# Tuning a Minibinder Against a GrpB-like Protein

The target is a GrpB-like predicted nucleotidyltransferase (UPF0157 family) from Alphaproteobacteria.

Target sequence: MRPIMLVDYDPQWPALFEQRSEAIGPLLGHPAEFHHIGSTAVPGLCAKPKLDIDGVLASNNARLDATEYLKEADYRLHGNLHGADRWTFTKDEKPYGTRLYLCLPDNEAHEQRLLFRDYLRAHPEFAAGYAILKRRLAKEAKGNWDHYAGGKSDFVADILCRAKADRRQINEVIQY

Starting 76-residue minibinder: QSLFADLDRDDFQILLTKFRNYRGYLENRRRGDDDDDDDGFYASERMLEALLRYMDRHGIDDEEAREVRRALRAMR

Predicted structure:
Amino acid sequence: MRPIMLVDYDPQWPALFEQRSEAIGPLLGHPAEFHHIGSTAVPGLCAKPKLDIDGVLASNNARLDATEYLKEADYRLHGNLHGADRWTFTKDEKPYGTRLYLCLPDNEAHEQRLLFRDYLRAHPEFAAGYAILKRRLAKEAKGNWDHYAGGKSDFVADILCRAKADRRQINEVIQY
Amino acid sequence: QSLFADLDRDDFQILLTKFRNYRGYLENRRRGDDDDDDDGFYASERMLEALLRYMDRHGIDDEEAREVRRALRAMR
Repeated sequence: MRPIMLVDYDPQWPALFEQRSEAIGPLLGHPAEFHHIGSTAVPGLCAKPKLDIDGVLASNNARLDATEYLKEADYRLHGNLHGADRWTFTKDEKPYGTRLYLCLPDNEAHEQRLLFRDYLRAHPEFAAGYAILKRRLAKEAKGNWDHYAGGKSDFVADILCRAKADRRQINEVIQY
Repeated sequence: QSLFADLDRDDFQILLTKFRNYRGYLENRRRGDDDDDDDGFYASERMLEALLRYMDRHGIDDEEAREVRRALRAMR
């Protein structure tokens, strides 16, 4: 039984994201936009010790090509794990592992990751509350990954709803 | 007061997307403990109840509504 590990925010995570994106880009055979997502993209937020990166490719053919090239570069393909048309790849590396997600433009799951990240970046008190929640859940789960992931789902959904509501208010102000 | 008590159409769509991702996760559960980032692919009992209330209010009783009911029963 393996405990769920959370580490304190590492100020080197943004630089590591840039380094890894620069290393991944040439592998894909096609241009991609890379986005740092997840808890490691939010200053001050504890996270599992793996970087989460979205890579956006312009077409499904580009994604299929990139998939084969990534497998040749020691990325492990896990597939379209959540049925969200966002394909998961992992690579064990130091100091933190990489989780790379390939998707197409306008992918809804990708857009929600950006909304979540951006909202927590703008609202440090919610990020702090999330850190407290995650540490409590990791302790309570005693290695049960479904309990950990399930226990934070309401918080994530609440943040997305808040982020969407704020966008509507901003758009109304801009129009005047 | 409930976090999701009064879904509007936009909030419903957000939660429905979470349920669809959760269903995709359940179908691929055998991949071990390699969960992804801090996304919301998991669904909670509270979230599923809110989806069903919205669906009931708007007369949505399709296969997806039945899937939400099944998922809720499985959590209980």

The target's site includes a helical stretch from Trp145 to Arg168, a loop bearing Leu81 and His82, and basic residues such as Lys48, Arg99 and Arg113. The binder meets it with two helices, its N-terminal segment and an aspartate-rich loop. All structures and effects described here are computed, not measured. Each trial makes one swap in the current lead, initially the starting design, and is judged against it.

## Trial 1: R29Y

The predicted effect of R29Y is strongly negative. Arg29, in the binder's loop, forms a salt bridge with target Asp146, which neutral tyrosine cannot reproduce. Losing that pairing may be the cause, but the variant cannot be placed reliably on the target, so its contacts are unknown. Arg29 stays.

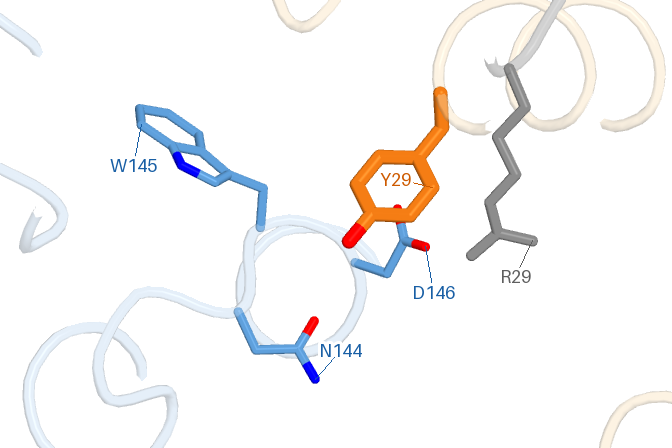
R29Y overlaid on the earlier design's pose, with the old side chain gray, the new one orange, and target Asn144, Trp145 and Asp146 blue. Only one of the repeated predictions is pictured each time, with dashes for its possible hydrogen bonds; the discussion ignores those that don't recur across predictions.

## Trial 2: N21E

N21E has a positive predicted effect. In the binder's first helix, Asn21 rests against target His82. Glutamate keeps that contact, reaches target Ala84 and forms a salt bridge with target Arg113. Its added length and charge probably outweigh the hydrogen bonds lost elsewhere. This variant becomes the current lead.

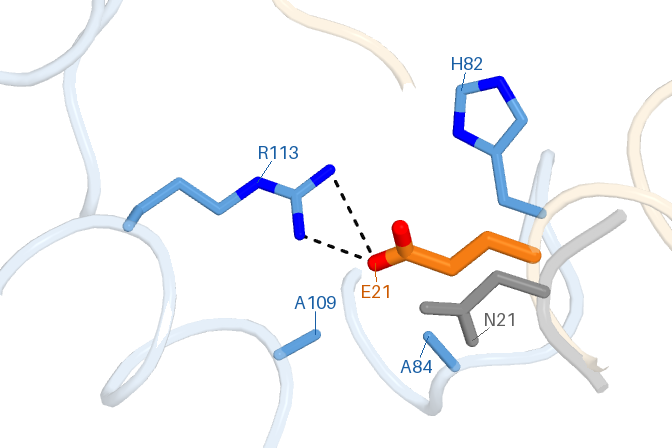
N21E with target His82, Ala84, Ala109 and Arg113.

## Trial 3: I14L

For I14L, the predicted effect is negative. Binder Ile14, in the first helix, nestles against target Leu160, Cys161 and Lys164, and leucine touches the same residues. The contacts do not explain the decline, though isoleucine's branch near the backbone may fit better. Ile14 is retained.

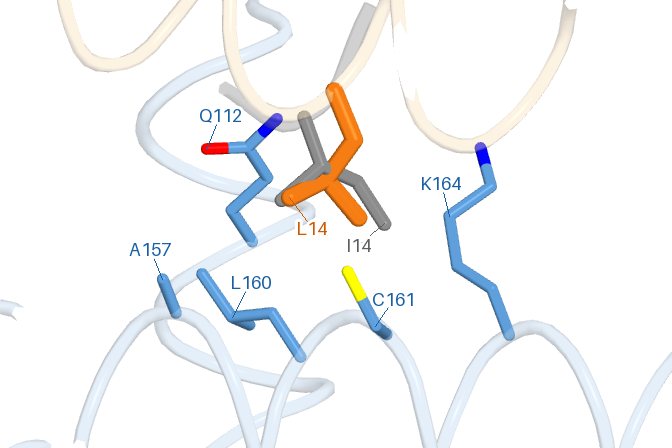
I14L with target Gln112, Ala157, Leu160, Cys161 and Lys164.

## Trial 4: N28R

The swap N28R is negative in its predicted effect. The amide of Asn28, in the binder's first helix, hydrogen-bonds to the backbone of target Leu81. Arginine still lies against Leu81 but loses the bond, suggesting that a short polar group suits this spot. The swap is dropped.

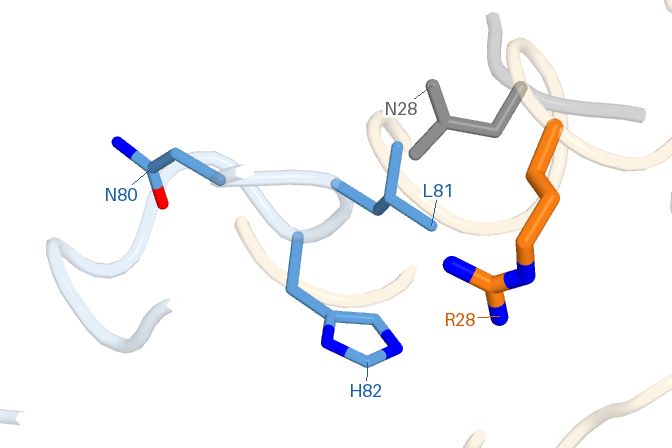
N28R with target Asn80, Leu81 and His82.

## Trial 5: E21D

With E21D, the predicted effect is large and negative. Aspartate at binder position 21 preserves the salt bridge to target Arg113 but, one methylene shorter, no longer packs against target His82 and Ala84. Charge alone appears insufficient, and Glu21 remains.

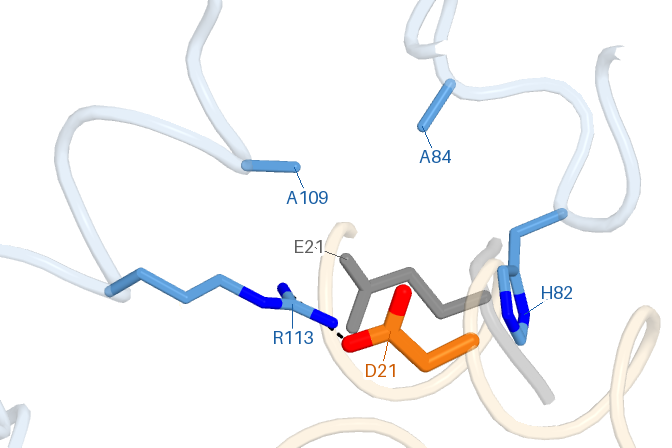
E21D with target His82, Ala84, Ala109 and Arg113.

## Trial 6: R20S

R20S gives a negative predicted effect. Arg20, in the binder's first helix, only grazes target His82, as does serine. Direct contacts offer no explanation, although serine's weaker tendency to form helices might contribute. The current lead is unchanged.

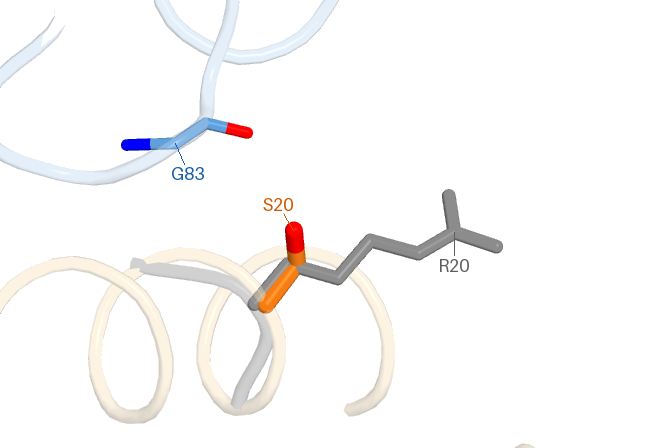
R20S with target Gly83.

## Trial 7: M47I

The predicted effect of M47I is positive. Met47, in the binder's second helix, merely brushes target Ser153, Asp154 and Ala157. Isoleucine settles against Ser153 and Ala157, while binder Arg46 gains packing with Asp154. A compact, branched side chain seems to fit these small residues better than flexible methionine. The swap joins the current lead.

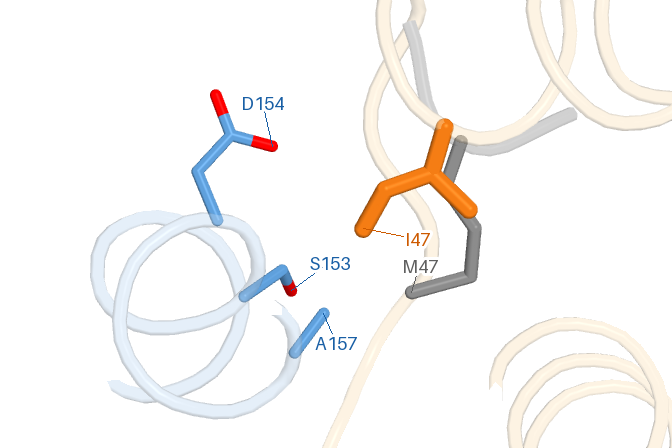
M47I with target Ser153, Asp154 and Ala157.

## Trial 8: D36P

For D36P, the predicted effect is neutral. In the current lead, binder loop residue Asp36 forms a salt bridge with target Lys48. Proline gives this up, but its backbone hydrogen-bonds to target Lys48 and Arg99, and its ring meets target Trp145. The gains and losses may cancel. Asp36 is kept.

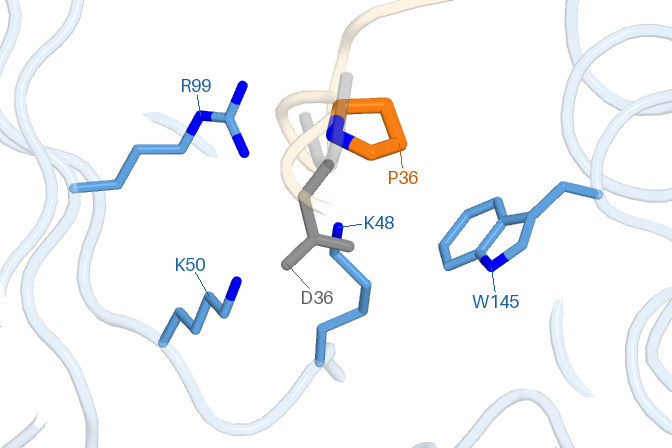
D36P with target Lys48, Lys50, Arg99 and Trp145.

## Trial 9: Y25F

Y25F has a negligible predicted effect. Tyr25, in the binder's first helix, lies against target His82 and hydrogen-bonds to target Asp146. Phenylalanine loses that bond, keeps the His82 contact and adds packing and a backbone hydrogen bond with target Leu81. The hydroxyl thus looks dispensable, perhaps because binder Tyr42 now bonds to Asp146. Tyr25 stays.

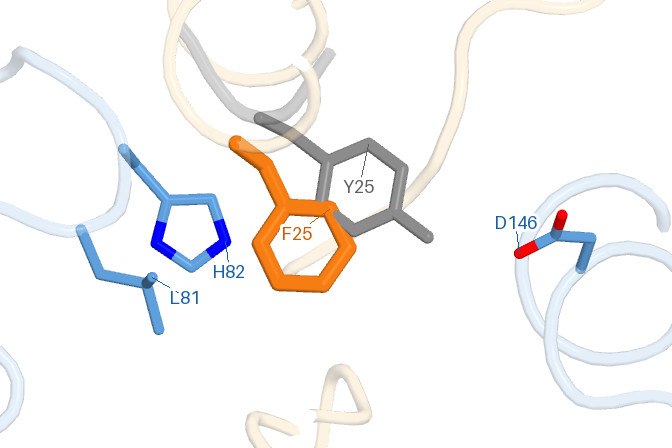
Y25F with target Leu81, His82 and Asp146.

## Trial 10: E21M

The predicted effect of E21M is essentially neutral. Methionine at binder position 21 forfeits the salt bridge to target Arg113, yet keeps the contact with target His82 and adds one with target Ala109. Taken with the aspartate result, this suggests that a long side chain's packing can substitute for charge. Glu21 is retained.

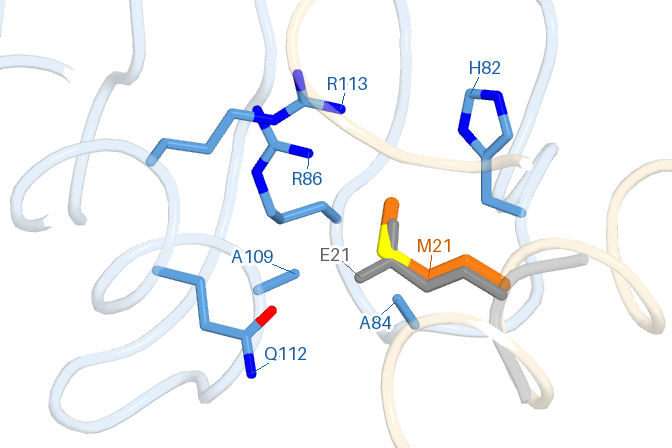
E21M with target His82, Ala84, Arg86, Ala109, Gln112 and Arg113.

## Trial 11: K18M

K18M produces a positive predicted effect. Lys18, in the binder's first helix, hydrogen-bonds to target Gln112 and touches Leu160, but holds its positive charge near target Arg113. Methionine instead lies across target Ser153, Val156, Ala157 and Leu160. Relief of repulsion and fuller coverage of this mostly nonpolar patch probably both help. This design is now the current lead.

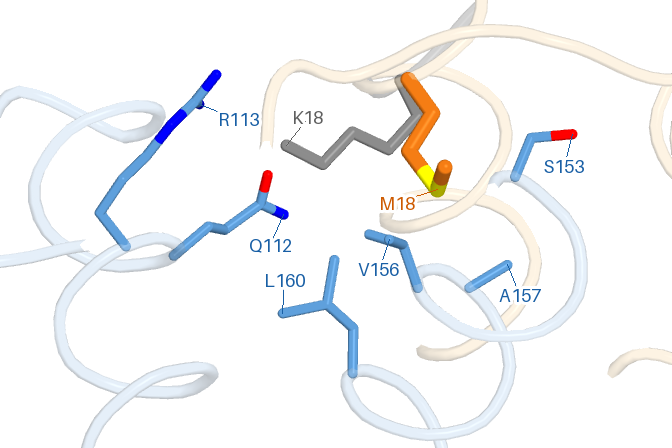
K18M with target Gln112, Arg113, Ser153, Val156, Ala157 and Leu160.

## Trial 12: S44L

The predicted effect of S44L is sharply negative. Ser44, in the binder's loop, hydrogen-bonds to target Asp154. Leucine cannot, and leans on target Ser153 instead. Binder Met18, Tyr25 and Asn28 each lose a contact too, suggesting that the extra bulk disturbs the wider fit. Ser44 stays.

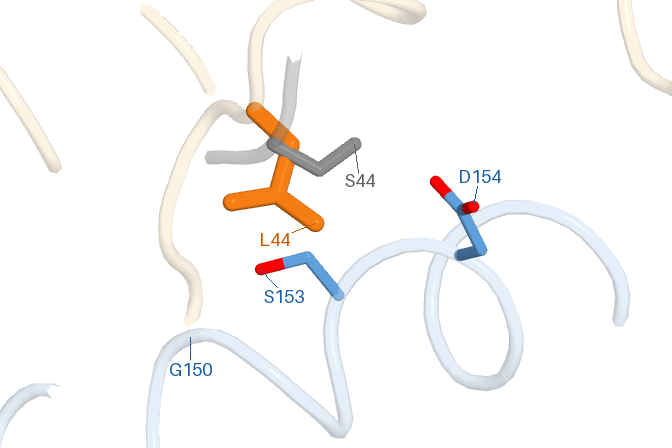
S44L with target Gly150, Ser153 and Asp154.

## Trial 13: D10E

With D10E, the predicted effect is negligible. Asp10, in the binder's first helix, touches target Lys164 and forms a salt bridge with target Arg168. Glutamate loses the Lys164 contact but keeps the bridge, so either acid seems to serve. The swap is not adopted.

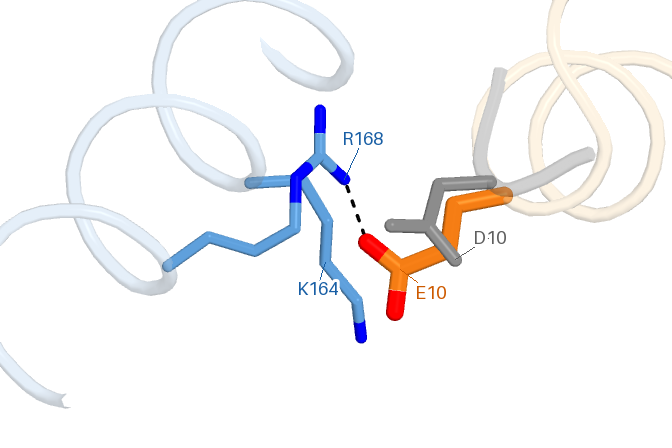
D10E with target Lys164 and Arg168.

## Trial 14: I14V

I14V is neutral in its predicted effect. Though smaller, valine at binder position 14 still meets target Leu160, Cys161 and Lys164. Like isoleucine and unlike leucine, it branches at the beta carbon, which may be the shape this patch prefers. The current lead keeps Ile14.

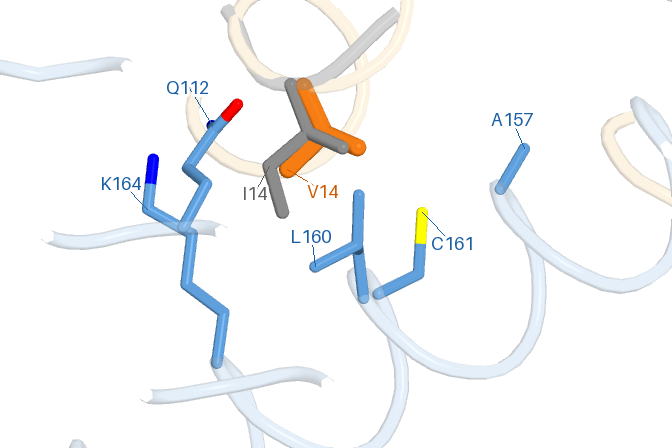
I14V with target Gln112, Ala157, Leu160, Cys161 and Lys164.

## Trial 15: E21D

Repeated in the current lead, E21D has a negative predicted effect, milder than before. Binder Asp21 keeps the salt bridge to target Arg113 and gains a backbone hydrogen bond to target His82. However, it again loses packing with His82 and Ala84, and binder Tyr25 loses its packing on target Leu81 and His82. Short reach is again the likely cause, and Glu21 stays.

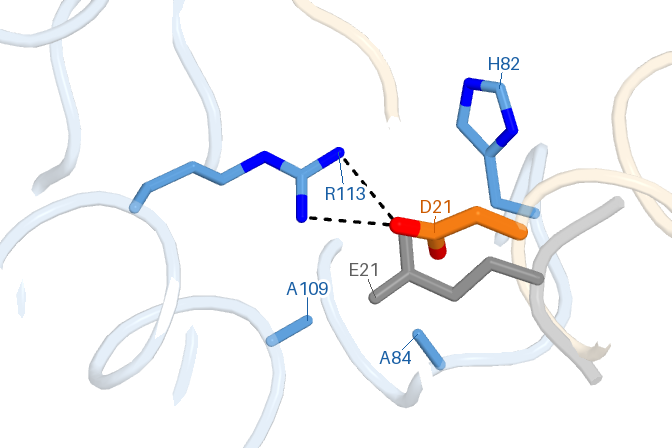
E21D with target His82, Ala84, Ala109 and Arg113.

## Trial 16: I14F

For I14F, the predicted effect is strongly negative. Phenylalanine at binder position 14 still touches target Lys164 but leaves Leu160 and Cys161 for Gln112. Binder Asp10 also loses its salt bridge to target Arg168. The ring is probably too large for the space, and the swap is discarded.

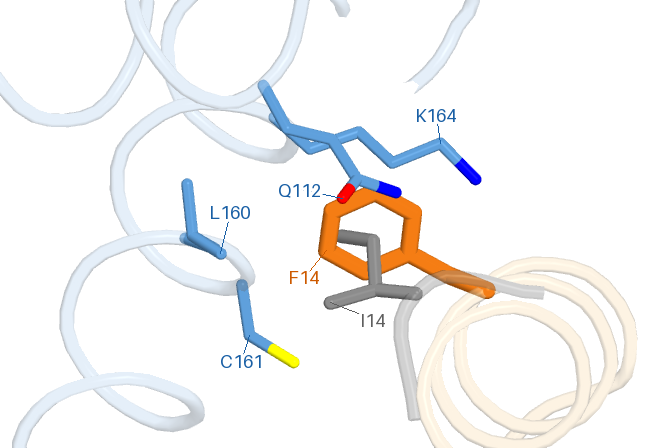
I14F with target Gln112, Leu160, Cys161 and Lys164.

## The Final Design

The best design carries K18M + N21E + M47I. Relative to the start, their combined predicted effect is strongly positive, and the interface is modelled with confidence.

Final sequence: QSLFADLDRDDFQILLTMFREYRGYLENRRRGDDDDDDDGFYASERILEALLRYMDRHGIDDEEAREVRRALRAMR

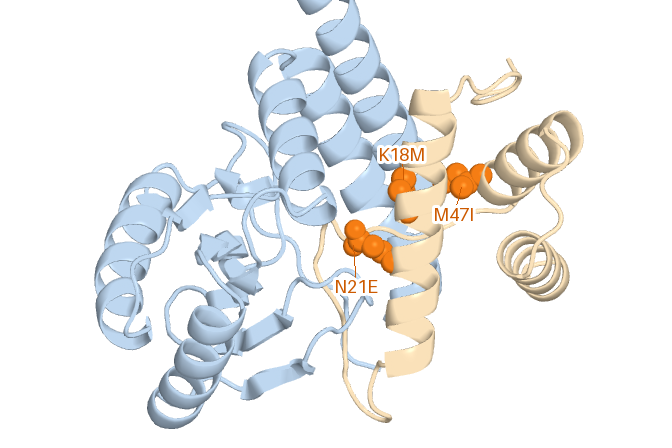
The final complex, with the target pale blue, the binder pale orange and side chains that differ from the start as orange spheres.

## What This Target Wants

The predictions favor well-fitted nonpolar side chains along the target helix from Ser153 to Lys164: isoleucine or valine at binder position 14, methionine at 18 and isoleucine at 47. Binder position 21 does best with a long side chain that packs against target His82, whether glutamate or methionine, and either tyrosine or phenylalanine serves at 25.

Around this core, the predictions favor binder Asn28 bonding to the backbone of target Leu81, binder Arg29 pairing with target Asp146, and a small binder Ser44 bonding to target Asp154. Either acid at binder position 10 pairs with target Arg168. Binder Arg20 is also worth keeping, for unclear reasons.

The modelled results argue against leucine or phenylalanine at binder position 14, a positive charge at 18, a short side chain at 21, and trading the polar contacts at 28, 29 or 44 for bulk.